The site posed a problem of mixed chemistry. On this putative transcription regulator from Cytophagales, which contains a helix-turn-helix (HTH) domain, aromatic and aliphatic side chains lay among many acidic ones. A binder had to cover the nonpolar surface while accommodating the charges around it.

The target sequence was: MKWNKVITTEQEYFKVLKRLDEIFHAHPDTLEGMEAELLVTLVEKWESQNYPIKALDPIDAIKEGMVVKGLKDKDLVEAIGSKSGVSQILNRKRYLTVEMIRRLSDLLNISVEVLIQPYELNGNKELETSH

The starting design, an 84-residue minibinder, was: GVVEEIEALIEEFRRKMDKKLRYLREAVRRLAEAEDEDEREEAIEDIEWILRVMQHMPRGFVVAVERALEDDERRRRGGGRPRR

Predicted structure:
């Protein structure tokens, strides 16, 4: 069976995943192998459009960068200004400044675009919205 | 209820993953036993293909569980007040 359309509903997405599970092992030169390739492409398109990867929070990105480079809190002091400042930033008690972002970008090799993204501080008031 | 639905989804995910791992191990074995460049390339292509398919399994599973939870919440609100 061949698929001639894009996935338009989540129910179709699950049906495509089920069919893919049934035929993924088929040789690429067979009709089922060619179908499997189409199905993977359809799944990839649906997922990119409907379940995009969540953007990294700047504080989570900093923590991940520290792990990757083997750095401890003390190693951030020059970028942030003080030991207490490092604690406040990492515990989401203070916002990053533009200068901190530049220094942390260099130190951790993290894009400025990631570090400038908005994030919430711990203990932020709940948004007052019209419910 | 929703607990049984999620447990069924967990079990289905396990079975599907085990199936993918069996085919992956076989492709790796063929790579180890390859005697010429064509056999080696075919085994590598199979490994890469299986990995490409496998990478969509966690997403499908997460979405399925999230929808089961959302559907349960709607049933409790729309059908009156279940006690759970």
């Amino acid at each position: 069976m061949k698929w001639n359309k894009v996935i338009t509903t989540e129910q179709e997405y699950f049906k495509v995943l089920k069919r893919l599970d049934e035929i993924f092992h088929a040789h690429p030169d067979t009709l089922e192998g060619m179908e499997a390739e189409l199905l993977v492409t359809l799944v990839e398109k649906w997922e990119s459009q409907n379940y995009p990867i969540k953007a990294l929070d700047p504080i989570d990105a900093i923590k991940e960068g520290m792990v990757v480079k083997g750095l401890k809190d003390k190693d951030l002091v020059e970028a942030i200004g003080s030991k207490s400042g490092v604690s406040q930033i990492l515990n989401r008690k203070r916002y990053l400044t533009v200068e901190m972002i530049r220094r942390l970008s260099d130190l951790l090799n993290i894009s400025v675009e990631v570090l400038i993204q908005p994030y919430e501080l711990n203990g932020n008031k709940e948004l007052e919205t019209s419910h | 209820g929703v607990v049984e639905e999620i447990e069924a989804l967990i079990e289905e995910f396990r079975r599907k993953m085990d199936k993918k791992l069996r085919y992956l191990r076989e492709a790796v074995r063929r790579l180890a036993e390859a005697e010429d460049e064509d056999e080696r390339e075919e085994a590598i292509e199979d490994i890469e293909w299986i990995l490409r398919v496998m990478q969509h399994m966690p997403r499908g599973f997460v979405v399925a569980v999230e929808r089961a939870l959302e559907d349960d919440e709607r049933r409790r609100r729309g059908g009156g007040r279940p006690r759970r």

All structures were computed rather than measured, so every effect on binding was a prediction. Each candidate carried one or more replacements in helix 1 or helix 2 of the binder, and was built from and compared with the running best, initially the starting design.

The first candidate carried V53L in helix 2, where the valine rested against target L20 and F24. It was inferior by the score and was set aside. The leucine kept both contacts and reached target V40, while binder R67 lost its packing against target E10. The larger side chain may have shifted the helix at an already snug position.

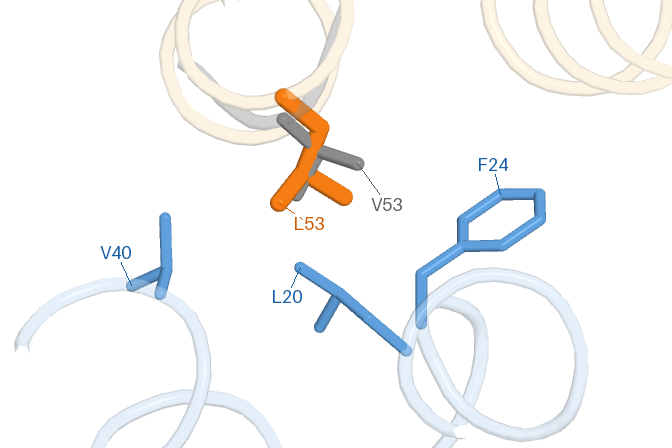
Binder replacement V53L is shown with the old side chain in gray, the new one in orange and target L20, F24 and V40 in blue. Throughout, dashed lines are the polar contacts of just the one model drawn; the discussion ignores those that don't recur across predictions.

G60V added a side chain to a helix 2 glycine whose backbone formed a hydrogen bond with target Y13. The score was essentially unchanged, and the glycine stayed. The valine touched target Y13, F14 and L17 but lacked the hydrogen bond, so the gain and the loss may have offset each other.

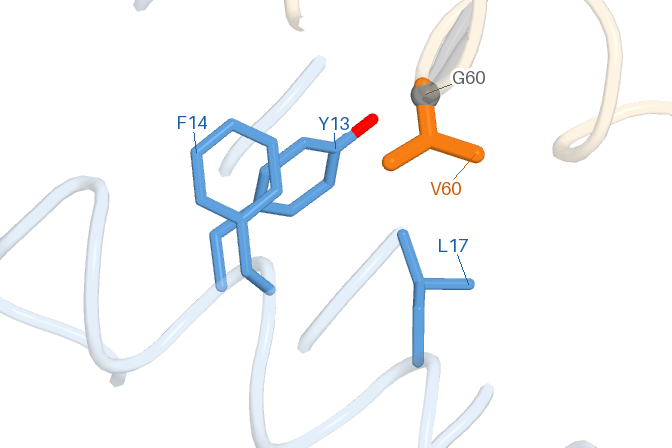
G60V is shown with target Y13, F14 and L17.

R59Y replaced a helix 2 arginine that lay against target E47 and Y51. By the score, this candidate was inferior to the starting design. The tyrosine still met target E47 but exchanged Y51 for I53. Removing a positive charge beside a glutamate was a plausible cost.

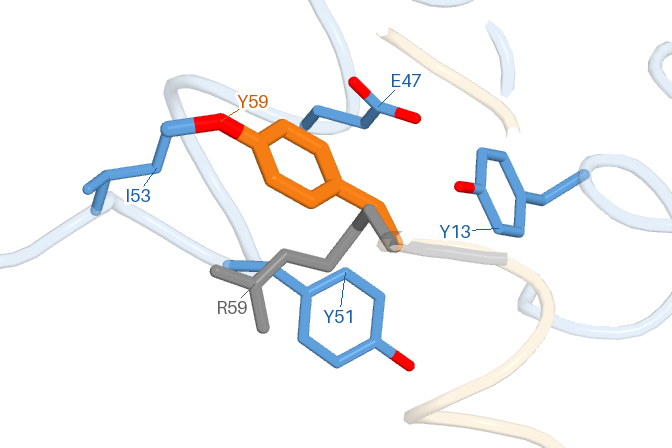
R59Y is shown with target Y13, E47, Y51 and I53.

In helix 1, K16M replaced a lysine that contacted target D21. The candidate was superior by the score and became the running best. The methionine lay against both K18 and D21 of the target, and binder E12 gained a salt bridge to that K18. A long, flexible side chain without a charge probably suited the neighborhood of the target lysine better than a second positive charge did.

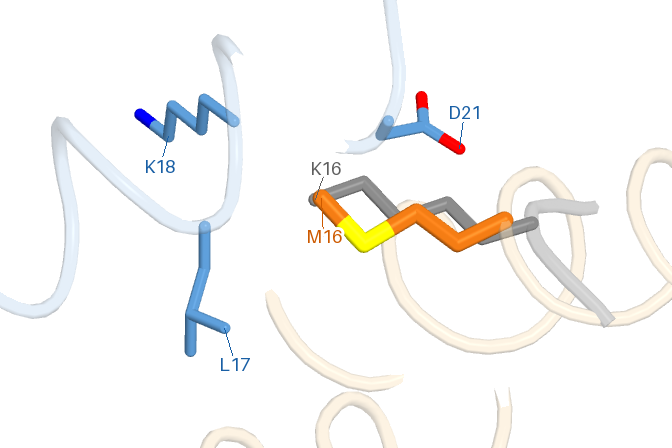
K16M is shown with target L17, K18 and D21.

H56Y+A64E altered two helix 2 positions. The histidine had contacted target V43, E44 and E47, with a hydrogen bond to E47, and the alanine had touched target F14. The pair proved inferior by the score and was dropped. The tyrosine met target V40, V43 and E44 but no longer E47, while the glutamate remained against F14. Either the lost hydrogen bond or the added negative charge near an acidic surface could have been responsible.

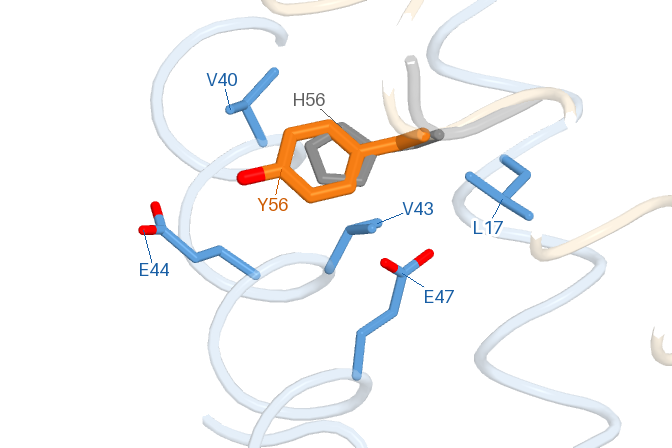
H56Y is shown with target L17, V40, V43, E44 and E47.

K19D+I50Y involved both helices. In helix 1, the lysine had formed a hydrogen bond to the backbone of target D21 and leaned on target F24, which the helix 2 isoleucine only grazed. This candidate was inferior to the running best by the score. The tyrosine made fuller contact with F24, but the aspartate lost both interactions of the lysine and sat close to the like charge of D21. The salt bridge from binder E12 to target K18 also disappeared. Repulsion was a likely contributor, although the two replacements were not tested separately.

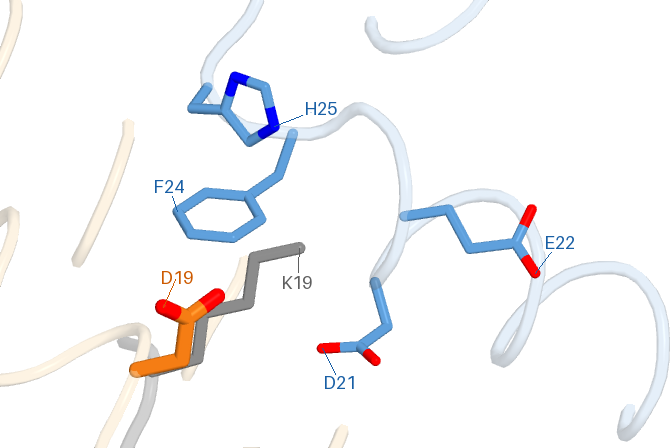
K19D is shown with target D21, E22, F24 and H25.

V53M returned to the helix 2 valine that touched target L20 and F24. The result was inferior by the score, and valine was retained. The methionine contacted target F24 and V40 but left L20. Like leucine, it reached V40 without benefit, which suggested that a compact side chain fitted this position better.

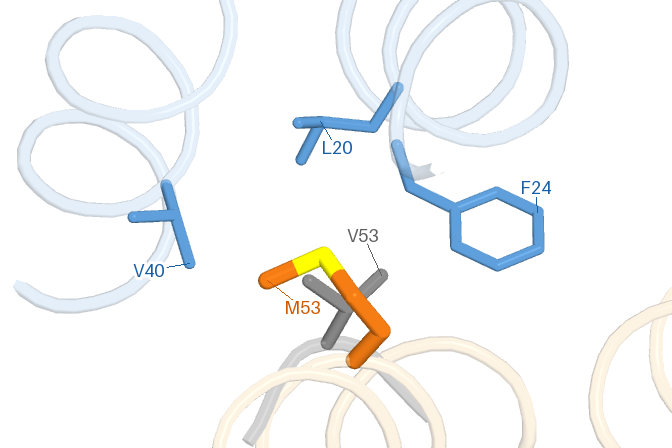
V53M is shown with target L20, F24 and V40.

M16A+K20R changed two helix 1 residues: the methionine lying against target K18 and D21, and a lysine that touched target D21 and F24 and formed a salt bridge with the former. By the score, the candidate was far inferior, and neither replacement was kept. The arginine reproduced the contacts of the lysine, whereas the alanine scarcely reached D21 and binder E12 lost its salt bridge. This pointed toward lost packing at position 16, though a cost from the arginine could not be excluded.

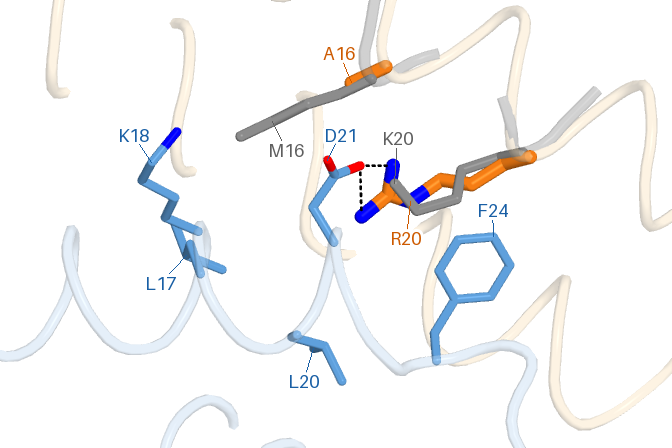
M16A+K20R is shown with target L17, K18, L20, D21 and F24.

M16L exchanged the same methionine, with its contacts to target K18 and D21, for a branched residue of similar size. It was inferior by the score and was discarded. The leucine touched only D21, and the salt bridge of binder E12 was absent. Hydrophobicity alone seemed insufficient here, perhaps because a branched side chain could not follow the surface as methionine did.

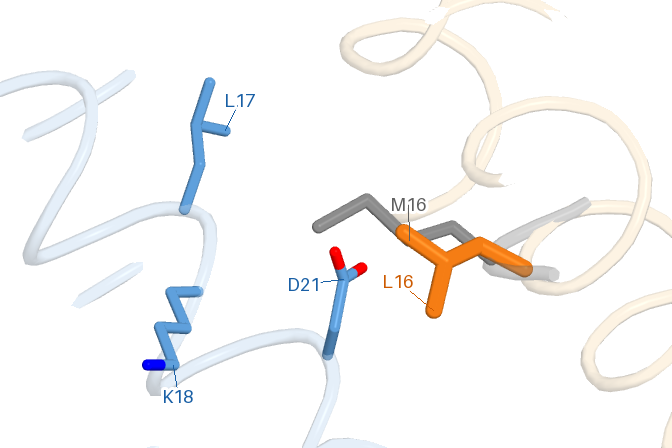
M16L is shown with target L17, K18 and D21.

K20V removed the helix 1 lysine that paired with target D21 and rested on both D21 and F24. The candidate was comparable by the score, so the running best stood. The valine retained only the F24 contact. Binder E12 lost its salt bridge, while binder K19 gained a hydrogen bond to the backbone of target E22. The new bond may have compensated, or the two salt bridges may have contributed little, as is common for ion pairs exposed to water.

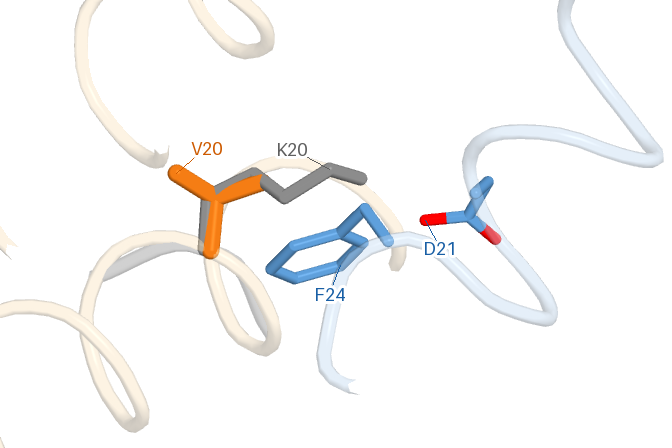
K20V is shown with target D21 and F24.

In helix 2, H56I+V63F replaced the histidine that touched target V43 and E44 and hydrogen-bonded to E47, together with a valine that contacted target E10, F14 and Y51. The combination was inferior by the score and was not adopted. The isoleucine met only target V40 and V43, and the phenylalanine lay among target E10, Y13, F14 and W46. Binder R59 gained a salt bridge to target E47 and a contact with I53, but the bridges from binder E12 to target K18 and from binder R52 to target E37 were lost. As with H56Y, the missing hydrogen bond may have mattered, but neither histidine replacement was examined alone.

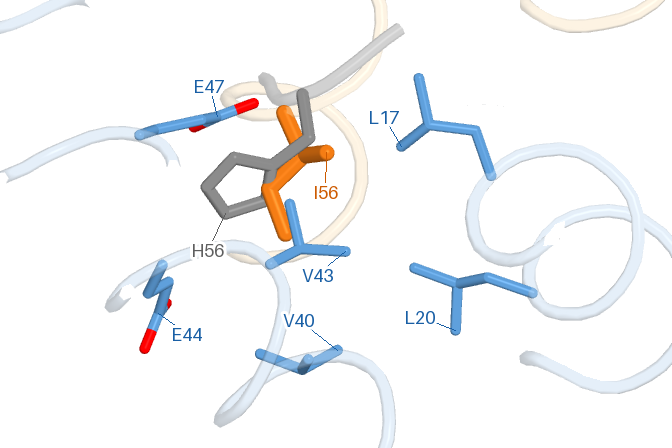
H56I is shown with target L17, L20, V40, V43, E44 and E47.

D46R+M57F, also in helix 2, replaced an aspartate with no persistent target contact and a methionine that touched target L20 and D21. By the score this candidate was superior, and it became the running best, carrying K16M with it. The arginine lay against target H25 and formed a hydrogen bond to its backbone, while the phenylalanine kept the contacts of the methionine and added target L17. The new hold on the loop, a more favorable charge and broader nonpolar coverage could each have helped, and neither replacement could be credited alone.

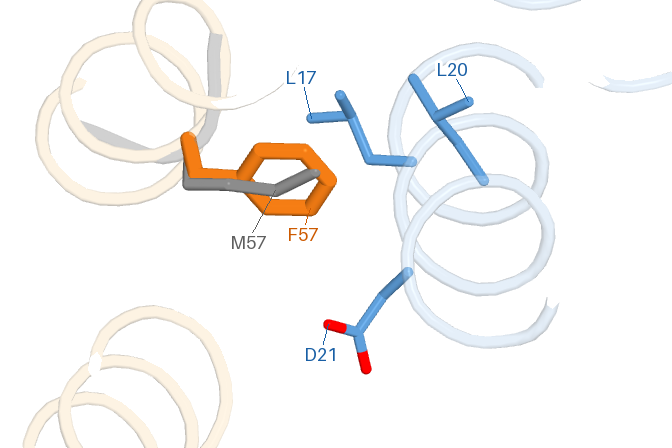
M57F is shown with target L17, L20 and D21.

F57L then replaced the phenylalanine that spanned target L17, L20 and D21. The candidate was inferior by the score, and phenylalanine stayed. The leucine made no lasting contact with the target, which suggested that this position needed the reach that both methionine and phenylalanine provided.

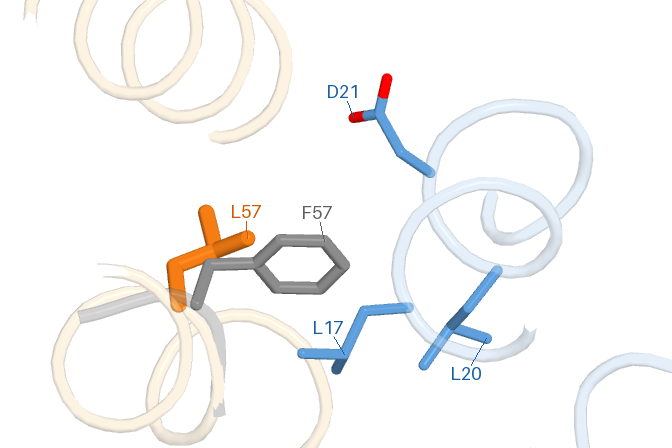
F57L is shown with target L17, L20 and D21.

E12D shortened the helix 1 glutamate that formed a salt bridge with target K18. The score hardly moved, and the running best was unchanged. The aspartate had no stable target contact. The bridge therefore appeared to be worth little, and its loss was unlikely to explain the earlier inferior candidates.

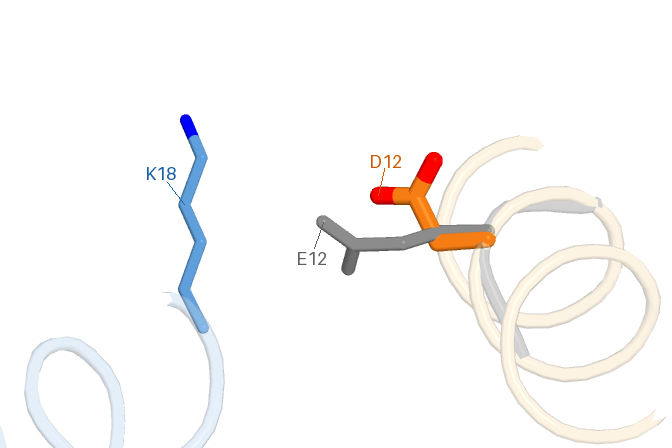
E12D is shown with target K18.

G60A placed a methyl group on the helix 2 glycine whose backbone bonded to target Y13. It was about level with the running best by the score and was not carried forward. The alanine touched target Y13 and F14 without the hydrogen bond, and binder R59 lost its contact with target E47. As with valine, added packing seemed to balance what was given up.

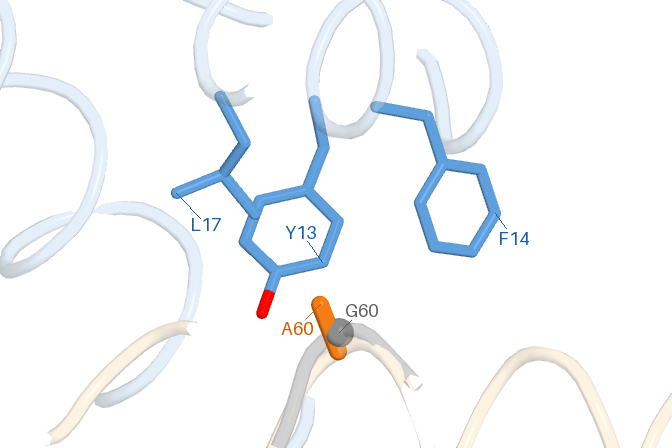
G60A is shown with target Y13, F14 and L17.

M16Q put a polar amide in place of the helix 1 methionine that contacted target K18 and D21. The two designs were similar by the score, and methionine was kept. The glutamine touched only D21, and binder E12 lost its salt bridge. Leucine had shown the same pattern in an earlier running best yet was inferior, so contacts did not explain the difference. An uncharged, flexible chain with no early branch may have been the useful property shared by methionine and glutamine.

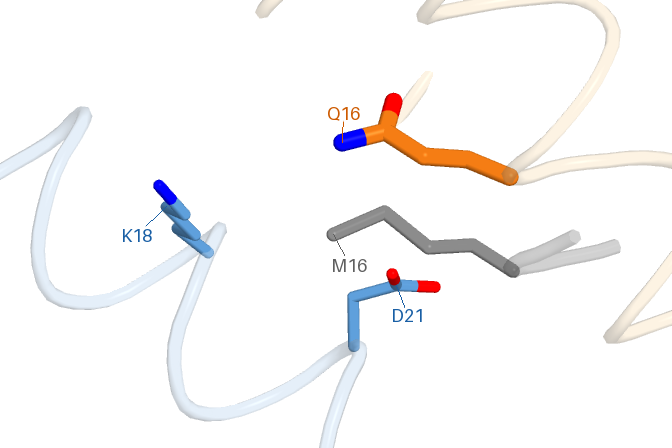
M16Q is shown with target K18 and D21.

Y23F removed the hydroxyl from a helix 1 tyrosine that rested on target F24 and H25. This candidate was roughly equivalent by the score and did not displace the running best. The phenylalanine preserved both contacts, implying that they depended on the ring rather than the hydroxyl.

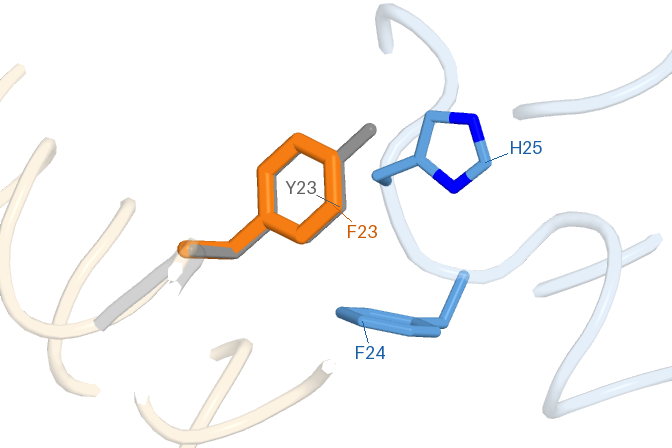
Y23F is shown with target F24 and H25.

The best design overall was K16M+D46R+M57F. It was far superior to the starting design by the score, and its interface was predicted with confidence.

Its sequence was: GVVEEIEALIEEFRRMMDKKLRYLREAVRRLAEAEDEDEREEAIERIEWILRVMQHFPRGFVVAVERALEDDERRRRGGGRPRR

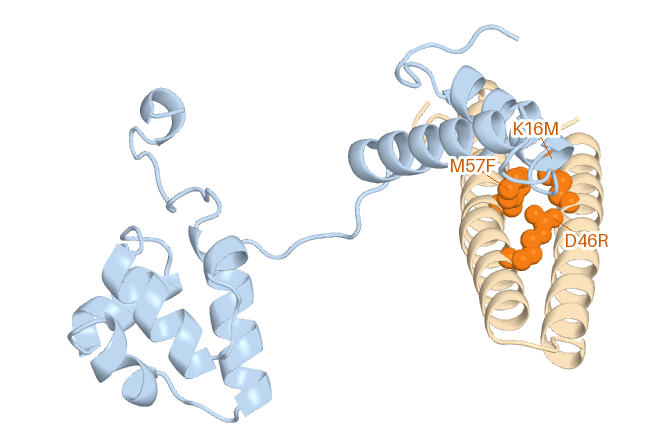
The whole final complex is shown with the target in pale blue, the binder in pale orange and the side chains of K16M+D46R+M57F as orange spheres.

Taken together, the predictions favored a binder that covered target L17, L20 and F24 with nonpolar side chains of well-matched size. On helix 2, this meant a compact valine at position 53 and a far-reaching residue such as phenylalanine at 57, the latter adopted together with an arginine at 46 that engaged target H25. On helix 1, it meant a long, flexible, uncharged residue at 16, while either tyrosine or phenylalanine served at 23. Around this center, the favored design met the acidic surface with basic or hydrogen-bonding groups: binder K19 at target D21, and binder H56 and R59 at target E47. Of these three, only R59 was tested alone. Binder W49 lay against target A36, E37 and V40, and binder R52 and R67 formed salt bridges to target glutamates, but these positions were never varied.

Binder positions 12, 20 and 60 tolerated the replacements tried, with no clear change in predicted binding. The predictions disfavored longer side chains at 53, leucine at 16 or 57, and tyrosine at 59. Less certainly, because the evidence came from paired replacements, they also argued against a very small residue at 16, an acid beside target D21, and loss of the hydrogen bond from position 56.